# A nanobody on a carboxylesterase: which side chains suit the site?

What stands out on this patch of the target? A tryptophan, held out on a helix where a binder can lie against it, with acidic residues close by. The target is a carboxylesterase from Actinomycetota, and the sequence shown may be one domain of it. The binder is a nanobody, numbered straight along its chain rather than by an antibody scheme.

Target: MARVLCLHGLGGTGATMQPLADALSAIGHDVGAPSLPGHGSQPEDLIGIAWDDWLDSTHSFEPDVVVGQSMGAMLGLAMAAERRCRAAVAINPVATDPDAVEALEWRLSRGHEWLELGPSTVDEVAYARLPLAAVLAMHRGIATVVLTDVRVPVLIVTSANDEVVDPAGSAAVAAALGASVQRVTLHLGGHVATLDADRDTLIAAVIEFVADQV

Starting nanobody: QVQLVESGGGSVQAGGSLRLSCAASGNVFYTLVMGWFRQAPGKEREGVAALALSKDKAYYADSVKGRFTVSLDNAKNTVYLQMNSLKPEDTALYYCAASSKRLKGGHLVPENYKYWGQGTQVTVSA

Structure prediction before any mutation:
């Protein structure tokens, strides 16, 4: 049995990870799926939250395995780089993207403050808009993750049809890791894989991977 | 994802002017480059003009330099192509395109652009 920490992406909540968390709990793992700082309330509560606030919030957990989606994937890899887990699963990870930082810095300098996301294509409890400053904070934080320091097993799960995060970024993350990487590609759903058409395939892959780490 | 909608095409006599508009919507805040491309019947799609948004730098095909100007209305997320001194060889379907990548060259190369509009027709009579 393993201690598993599930981390959602920017704008989501612990509920986004709940189907995966429930499946892991049902087979006997000790699973946490918290909402990260500034989440699960109002989008304005993300204003002033930095990467270190999200990463520091994970210190109340002592996981064997971290399972993260999107921003949560990169928080999990940051934890792995700091030797705070024995293995990580990165679902639709966000590669370091200096172009995103440049674009967001420029838009903020021009007075744009919000990214409007519109309605979700899945049944997710999530913010409908994000402060651009929070999106920038995420990308800046991702750029600080030293992927060569990740020396534990990693499973990368990639949605081929992800319209939010470029799926090619998963290959970039895999190439930068200091350890062997297993890859799984999902073919039906989009970015929020834990709630989308490939959910059962994703859950099965994560269960198998976690079982190999105990 | 970014949606691009072109407008402003039409028919004009040689020597005339047109202004094309490209309205961008969706996840536009990641776009770094906007470009204009054109395709005449039986020909390959070719680059006309591009704007590196954060650098405020424009690029032009040699065939349009001094006649065409690309610009941005940031408040409306709209890029314009002002086409002056139009010639019959400017007749084409004009496309707007966008890239979320900084380009170090190839601003007029269609393969460097991920998002495309449906096109607007420009016809220039002799």
């Amino acid at each position: 049995m393993a201690r598993v920490l599930c981390l959602h992406g920017l704008g989501g909540t612990g509920a986004t990870m709940q189907p995966l968390a429930d499946a892991l709990s049902a087979i006997g793992h000790d699973v946490g799926a918290p909402s990260l700082p500034g989440h699960g309330s109002q989008p304005e509560d993300l204003i002033g939250i930095a990467w270190d606030d999200w990463l520091d919030s994970t210190h109340s957990f002592e996981p064997d395995v971290v399972v993260g989606q999107s921003m949560g994937a990169m928080l999990g890899l940051a934890m792995a780089a700091e030797r705070r887990c024995r293995a990580a699963v990165a679902i639709n990870p966000v590669a370091t993207d200096p172009d995103a930082v440049e674009a967001l810095e420029w838009r903020l300098s021009r007075g744009h403050e919000w990214l409007e996301l519109g309605p979700s294509t899945v049944d997710e409890v999530a913010y409908a808009r994000l402060p651009l400053a929070a999106v920038l904070a995420m990308h800046r934080g991702i750029a600080t993750v030293v992927l060569t320091d990740v020396r534990v097993p990693v499973l990368i799960v990639t949605s081929a049809n992800d319209e939010v995060v470029d799926p090619a970024g998963s290959a970039a993350v895999a190439a930068a890791l200091g350890a062997s990487v297993q890859r799984v590609t999902l073919h039906l759903g989009g970015h929020v894989a834990t709630l989308d058409a490939d959910r059962d395939t994703l859950i099965a892959a994560v269960i198998e991977f976690v079982a190999d780490q105990v | 994802q970014v949606q691009l909608v072109e407008s402003g095409g039409g028919s004009v006599q040689a020597g005339g002017s047109l202004r094309l508009s490209c309205a961008a919507s969706g996840n536009v805040f990641y776009t770094l480059v906007m470009g204009w491309f054109r395709q005449a019947p039986g020909k390959e799609r070719e680059g006309v003009a591009a704007l590196a948004l954060s650098k405020d730098k424009a690029y032009y095909a040699d065939s349009v330099k001094g006649r065409f100007t690309v610009s941005l209305d940031n408040a409306k997320n709209t890029v314009y192509l002002q086409m002056n001194s139009l010639k019959p060889e400017d007749t084409a379907l004009y496309y707007c395109a966008a890239s979320s990548k900084r380009l170090k060259g190839g601003h007029l190369v269609p393969e460097n652009y991920k998002y495309w509009g449906q096109g607007t027709q420009v016809t220039v009579s002799a």

How do we know what each mutation does? We don't, strictly: the structures and the effects on binding are all computed, sensible estimates from a model rather than measurements.

Where does the starting design sit? The tryptophan is the target's W106, and the binder's L53 and S54 in CDR2 and L72 in the framework pack against it. Next to it, the target's E102 meets S54, K55 and, from CDR3, R102, which also pairs with D99. In CDR1, Y30 reaches A100, L104 and H139, while F29 lies among R107, H112, L115 and L132.

## 1. Positions 53 and 54

If L to F at position 53 and S to T at position 54 were the only differences from the starting design, would binding remain the same? No, it is predicted to increase. Both positions are in CDR2. L53 packs on the target's W106, and F53 does too, now with an aromatic ring against an aromatic ring. S54 hydrogen-bonds to E102 and touches W106, and T54 keeps both contacts. The binder's N74 also comes to rest on W106. A better match to the tryptophan may be the reason, but the mutations arrive together, so neither can claim the gain. Both carry forward into the working design.

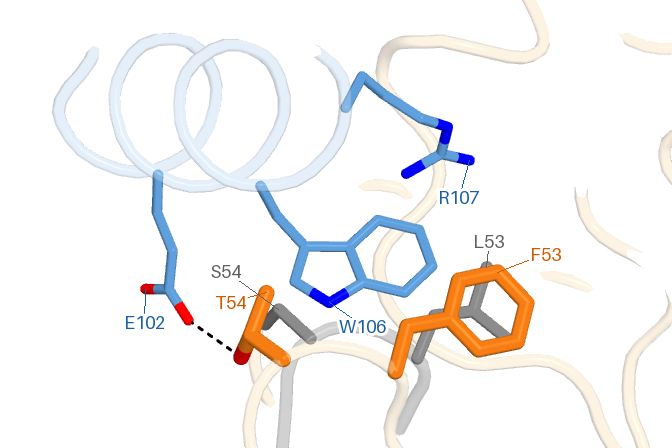
S54T and L53F near the target's E102, W106 and R107, with the old side chains in gray, the new ones in orange and the target's residues in blue. Here and below, any dashes link polar atoms that lie close in one sampled model; the text goes by what most predictions agree on, which may be fewer bonds.

## 2. Positions 54 and 102

Would you be able to tell me whether T to L at position 54, together with R to Y at position 102, damages the interface between this binder and the target? Yes, predicted binding suffers badly, and the model no longer settles on a clear way for the two to dock. In the working design, T54 hydrogen-bonds to E102, and R102 in CDR3 forms salt bridges with D99 and E102. Leucine cannot make that hydrogen bond, and tyrosine has no positive charge to offer the two acids. Either loss could matter, and this variant cannot separate them. The working design stays as it was.

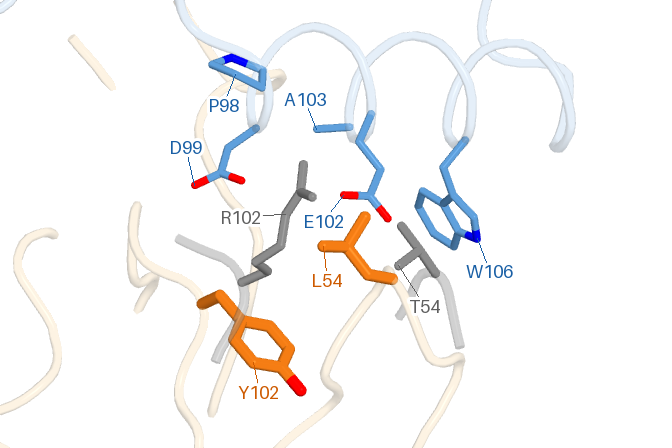
T54L and R102Y, with the target's P98, D99, E102, A103 and W106.

## 3. Position 54

Is binding better after T to P at position 54, or not? Not: it is predicted to be far worse, again with no docking the model trusts. This mutation stands alone, so the fall belongs to position 54. The threonine it replaces hydrogen-bonds to the target's E102 and packs on E102 and W106. Proline has no hydroxyl, so losing the bond to E102 is a likely part of the cost. T54 remains.

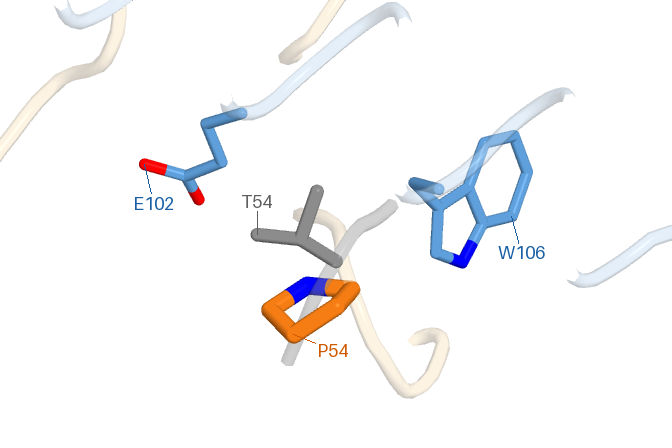
T54P laid onto the earlier design's pose, beside the target's E102 and W106.

## 4. Position 30

If Y to G at position 30 were the only difference from the working design, would binding remain the same? No, the prediction is a large decrease, and the docked arrangement becomes uncertain. Y30 sits in CDR1, where it packs on the target's A100, L104 and H139 and hydrogen-bonds to H139. Glycine has no side chain to do any of this, which probably explains the loss. The working design keeps its tyrosine.

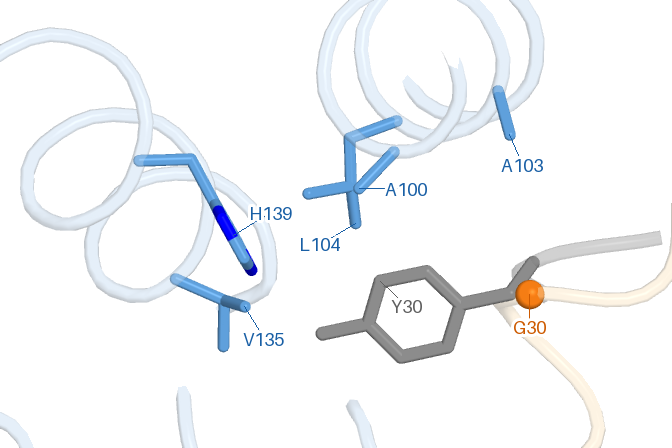
Y30G, with the target's A100, A103, L104, V135 and H139.

## 5. Position 102

Would you be able to tell me whether R to K at position 102 damages the interface? No, binding likely holds at about the same level. R102 bridges to both D99 and E102 on the target. K102 keeps the salt bridge with E102 and gives up the one with D99, though its backbone now hydrogen-bonds to D99. Nearby, the binder's L32 loses its contact with E102. The retained positive charge, facing acids, plausibly explains why so little changes. With no gain to carry forward, arginine stays.

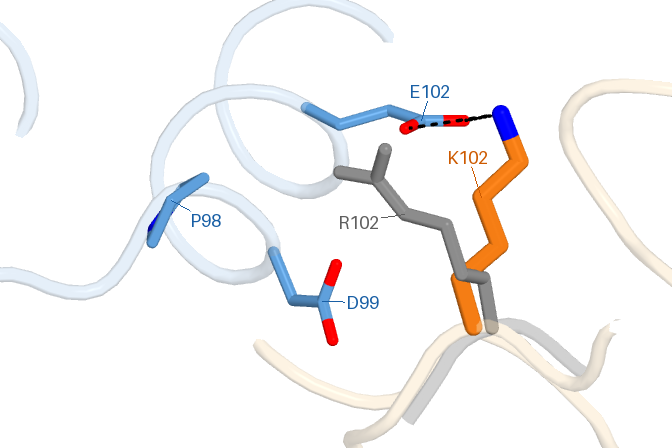
R102K, with the target's P98, D99 and E102.

## 6. Position 100

Is binding better after S to T at position 100, or not? Better, yes, according to the prediction. Yet this CDR3 residue has only a marginal contact with the target's D99, and that is equally true before and after the mutation. The contacts therefore do not explain the gain, and it is safer to leave the cause open. T100 joins the working design.

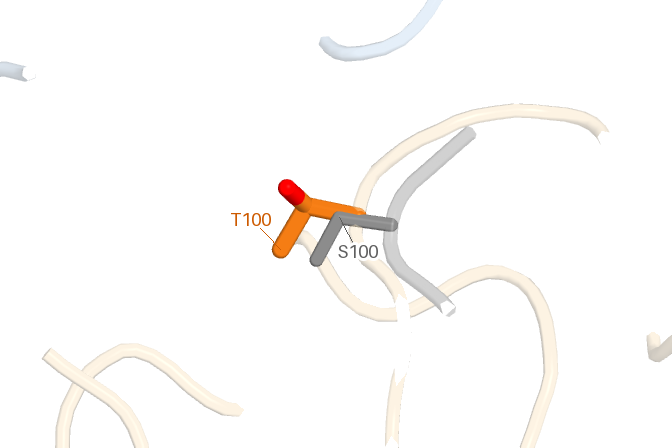
S100T, with no target residue close enough to be drawn.

## 7. Positions 26 and 54

If G to Y at position 26 and T to Y at position 54 were the only differences from the working design, would binding remain the same? No, it is expected to fall a long way, without a dependable docked structure. G26, in CDR1, has no steady contact with the target, whereas T54 is busy with E102 and W106. Tyrosine is much larger than either residue it replaces, so crowding at one site or both is possible. The pair cannot show which is at fault, and neither mutation is kept.

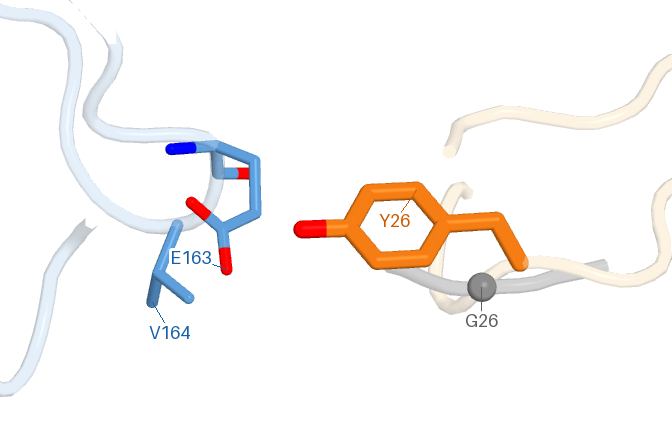
G26Y laid onto the earlier design's pose, near the target's E163 and V164.

## 8. Position 101

Would you be able to tell me whether K to F at position 101 damages the interface? Yes, binding likely suffers, and heavily, as the model loses its confident placement of the binder. K101 is in CDR3 and makes only slight contact with the target's D97 and D99. Even so, it puts a positive charge near two negative ones. Phenylalanine is uncharged and greasy, a probable mismatch for that acidic corner. The lysine stays.

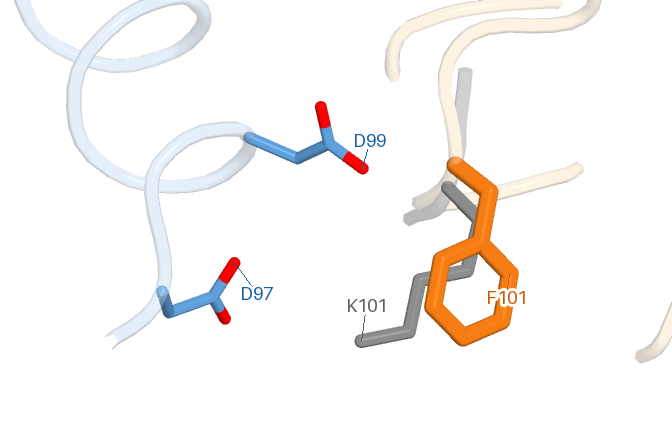
K101F, with the target's D97 and D99.

## 9. Positions 29 and 30

Is binding better after F to M at position 29 and Y to Q at position 30, or not? Not; it is predicted to be worse. M29 still packs on the target's R107, H112 and L132 but loses L115. Q30 still touches A100 and L104 but loses H139, including the hydrogen bond. There are gains at the edge: the binder's Q1 bonds to the backbone of D162 and packs on V164, and N27 bonds to the backbone of V164. They do not appear to make up for the loss of two aromatic side chains, whose separate shares are unknown. F29 and Y30 remain.

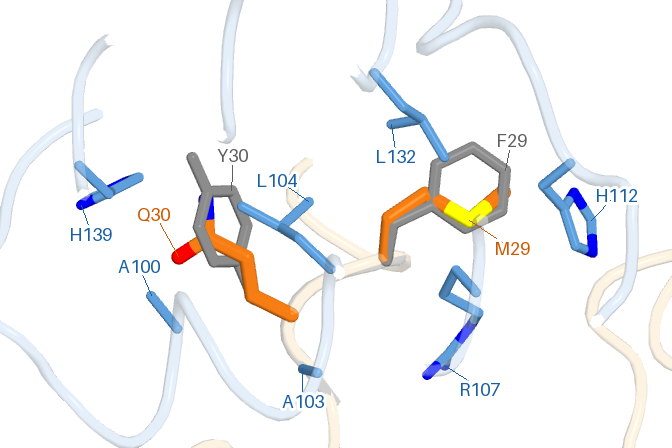
F29M and Y30Q, with the target's A100, A103, L104, R107, H112, L132 and H139.

## 10. Position 54

If T to R at position 54 were the only difference from the working design, would binding remain the same? No, it would decrease, on the model's estimate. R54 still packs on the target's E102 and W106, but the hydrogen bond to E102 is gone. Elsewhere Q1 and N27 gain hydrogen bonds to the backbone of D162 and V164, and K101 forms a salt bridge with D97. Since those additions do not rescue the variant, threonine's lost bond may be the costlier item. T54 is retained.

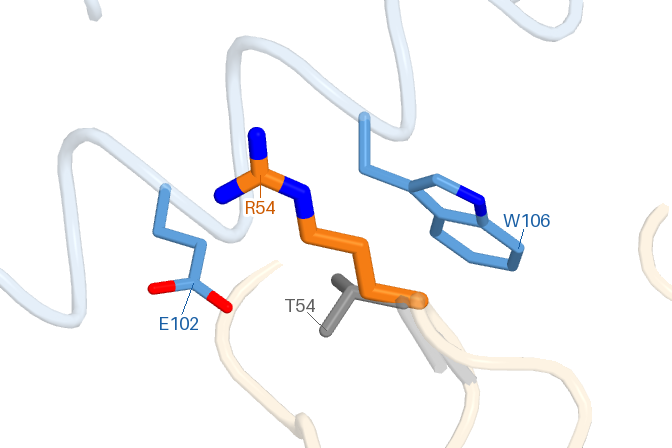
T54R, with the target's E102 and W106.

## 11. Position 32

Would you be able to tell me whether L to F at position 32 damages the interface? Yes, the predicted harm is large, and no reliable docking emerges. L32 in CDR1 packs on the target's D99, E102 and A103. Phenylalanine is also hydrophobic, so greasiness alone is not the issue; its larger ring may simply not fit where leucine does. The working design keeps L32.

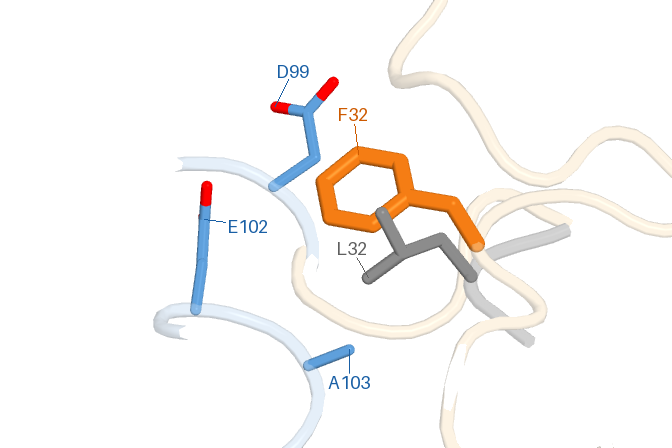
L32F, with the target's D99, E102 and A103.

## 12. Position 28

Is binding better after V to W at position 28, or not? Better, yes, and by a large predicted margin. V28 in CDR1 offers the target only a backbone hydrogen bond to R107. W28 keeps that bond and adds a broad aromatic side chain packed on R107 and H112. Q1 now bonds to the backbone of D162 and packs on V164, and N27 bonds to the backbone of V164, while N74 lets go of W106. The added packing surface is the likeliest reason. W28 enters the working design.

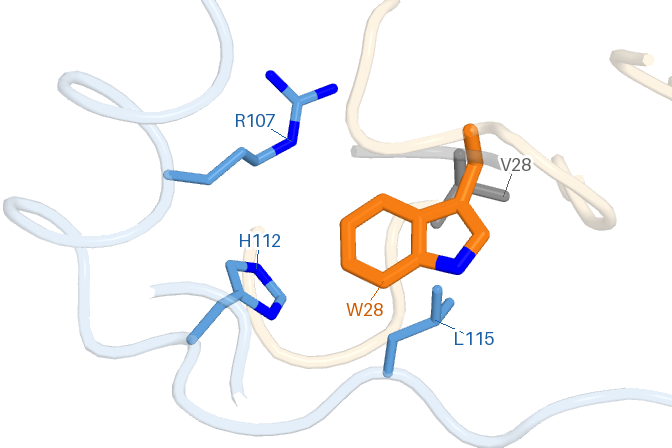
V28W, with the target's R107, H112 and L115.

## 13. Positions 27 and 54

If N to I at position 27 and T to N at position 54 were the only differences from the working design, would binding remain the same? No, a large decrease is predicted. N54 keeps the hydrogen bond to the target's E102 and the packing on E102 and W106, and F53 even gains a backbone hydrogen bond to W106. At position 27, isoleucine cannot replace asparagine's side-chain bond to the backbone of V164. Q1 also loses D162 and V164, and F29 loses L132. The contacts point towards position 27, but with both mutations present that remains a suspicion. Neither is adopted.

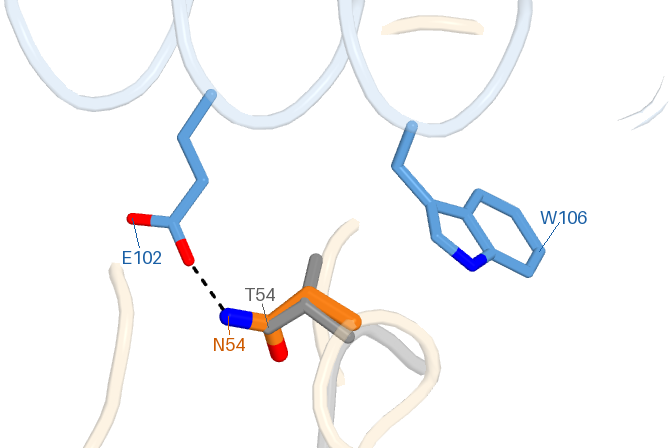
T54N, with the target's E102 and W106.

## 14. Position 26

Would you be able to tell me whether G to W at position 26 damages the interface? Yes, binding likely suffers. G26 makes no steady contact, while W26 packs on the target's L117 and G118. The neighbors pay for it: N27 loses its bond to V164, Q1 its packing on V164, and W28 its packing on H112, although F29 gains R107 and H112. The bulky newcomer may be disturbing a CDR1 arrangement that already works. Glycine stays.

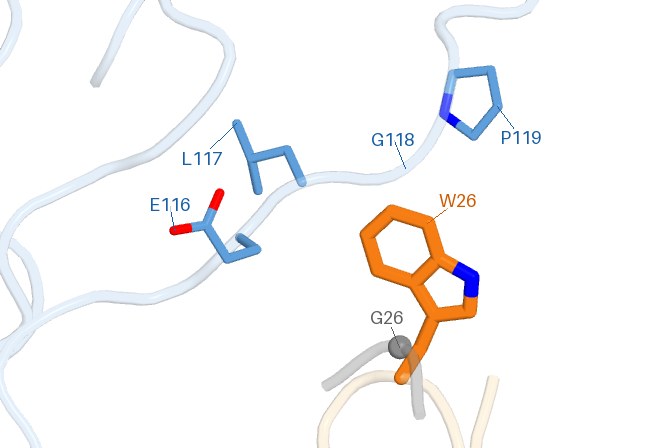
G26W, with the target's E116, L117, G118 and P119.

## 15. Positions 31 and 32

Is binding better after T to D at position 31 and L to E at position 32, or not? Not. It is predicted to be far worse, with the docking itself in doubt. T31 hydrogen-bonds to the target's R107 through both backbone and side chain, and L32 packs on D99, E102 and A103. A glutamate at position 32 would bring negative charge towards two acids, a likely source of repulsion. How much D31 contributes cannot be told from the pair. Both original residues stay.

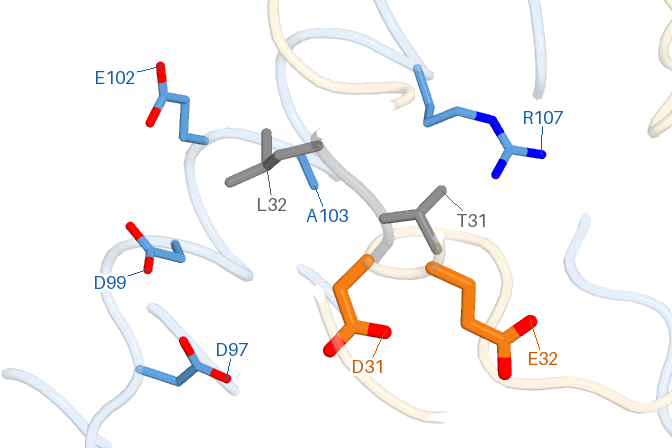
T31D and L32E, with the target's D97, D99, E102, A103 and R107.

## 16. Position 28

If W to I at position 28 were the only difference from the working design, would binding remain the same? No, it is predicted to decrease greatly. I28 keeps the backbone hydrogen bond to the target's R107 but loses the packing on R107 and H112. Q1 also loses V164, and so does N27. Isoleucine is hydrophobic but smaller and not aromatic, so the tryptophan's wide surface probably matters here. W28 stays.

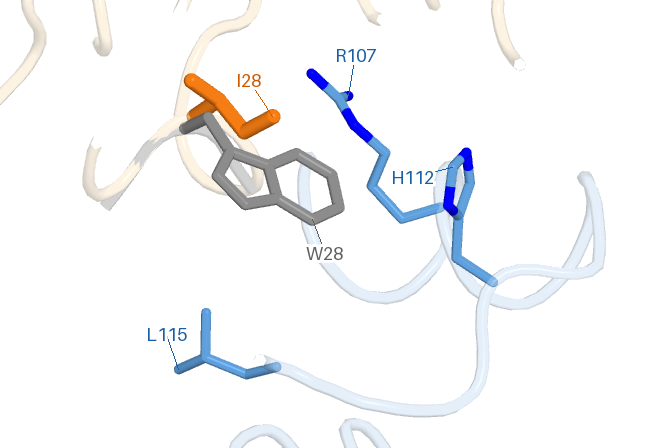
W28I, with the target's R107, H112 and L115.

## 17. Position 53

Would you be able to tell me whether F to Y at position 53 damages the interface? No, binding likely holds, about level with the working design. Y53 packs on the target's W106 as F53 does, and touches R107 as well. The aromatic ring is common to both, which may be why the prediction hardly moves. F53 is kept.

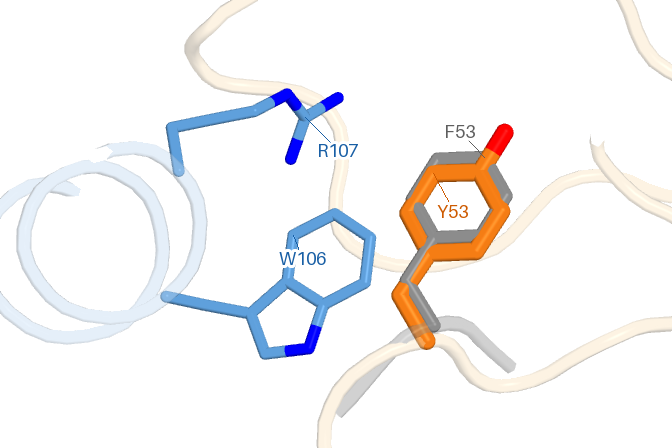
F53Y, with the target's W106 and R107.

## Which design comes out best?

It is the working design carrying F53, T54, T100 and W28, predicted to bind far better than the starting nanobody.

Final nanobody: QVQLVESGGGSVQAGGSLRLSCAASGNWFYTLVMGWFRQAPGKEREGVAALAFTKDKAYYADSVKGRFTVSLDNAKNTVYLQMNSLKPEDTALYYCAASTKRLKGGHLVPENYKYWGQGTQVTVSA

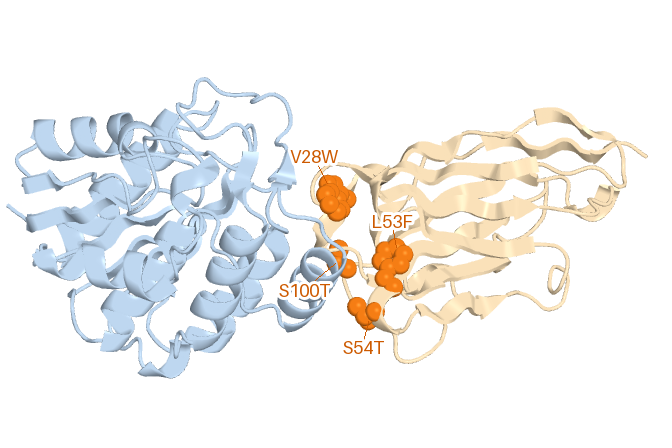
The whole final complex, with the target in pale blue, the binder in pale orange and the side chains that differ from the start as orange spheres.

## What does this target want from a binder?

Which positions carry the interface? The predictions favor a large aromatic at position 28, over R107 and H112: tryptophan does far better than valine or isoleucine. They also favor an aromatic at 53 against W106, where phenylalanine and tyrosine look equal, though phenylalanine's gain over leucine is shared with T54.

What should face the acids? Positive charge at 102, as arginine or lysine, towards D99 and E102, and lysine at 101 near D97. At 54, threonine, with its hydrogen bond to E102, is the safest choice; proline and arginine each do worse alone, while leucine, tyrosine and asparagine were tried only alongside other mutations.

What belongs in the rest of CDR1? Tyrosine at 30, leucine at 32 and a small glycine at 26. Asparagine at 27 looks useful for its bond to V164, but its loss was never tested alone.

What is best avoided? Removing the side chain at 30, enlarging the one at 32, putting a greasy ring at 101 and crowding position 26. Negative charge facing D99 and E102 also looks unwise, though the evidence comes from a paired change. Threonine at 100 is favored too, for reasons the contacts do not reveal.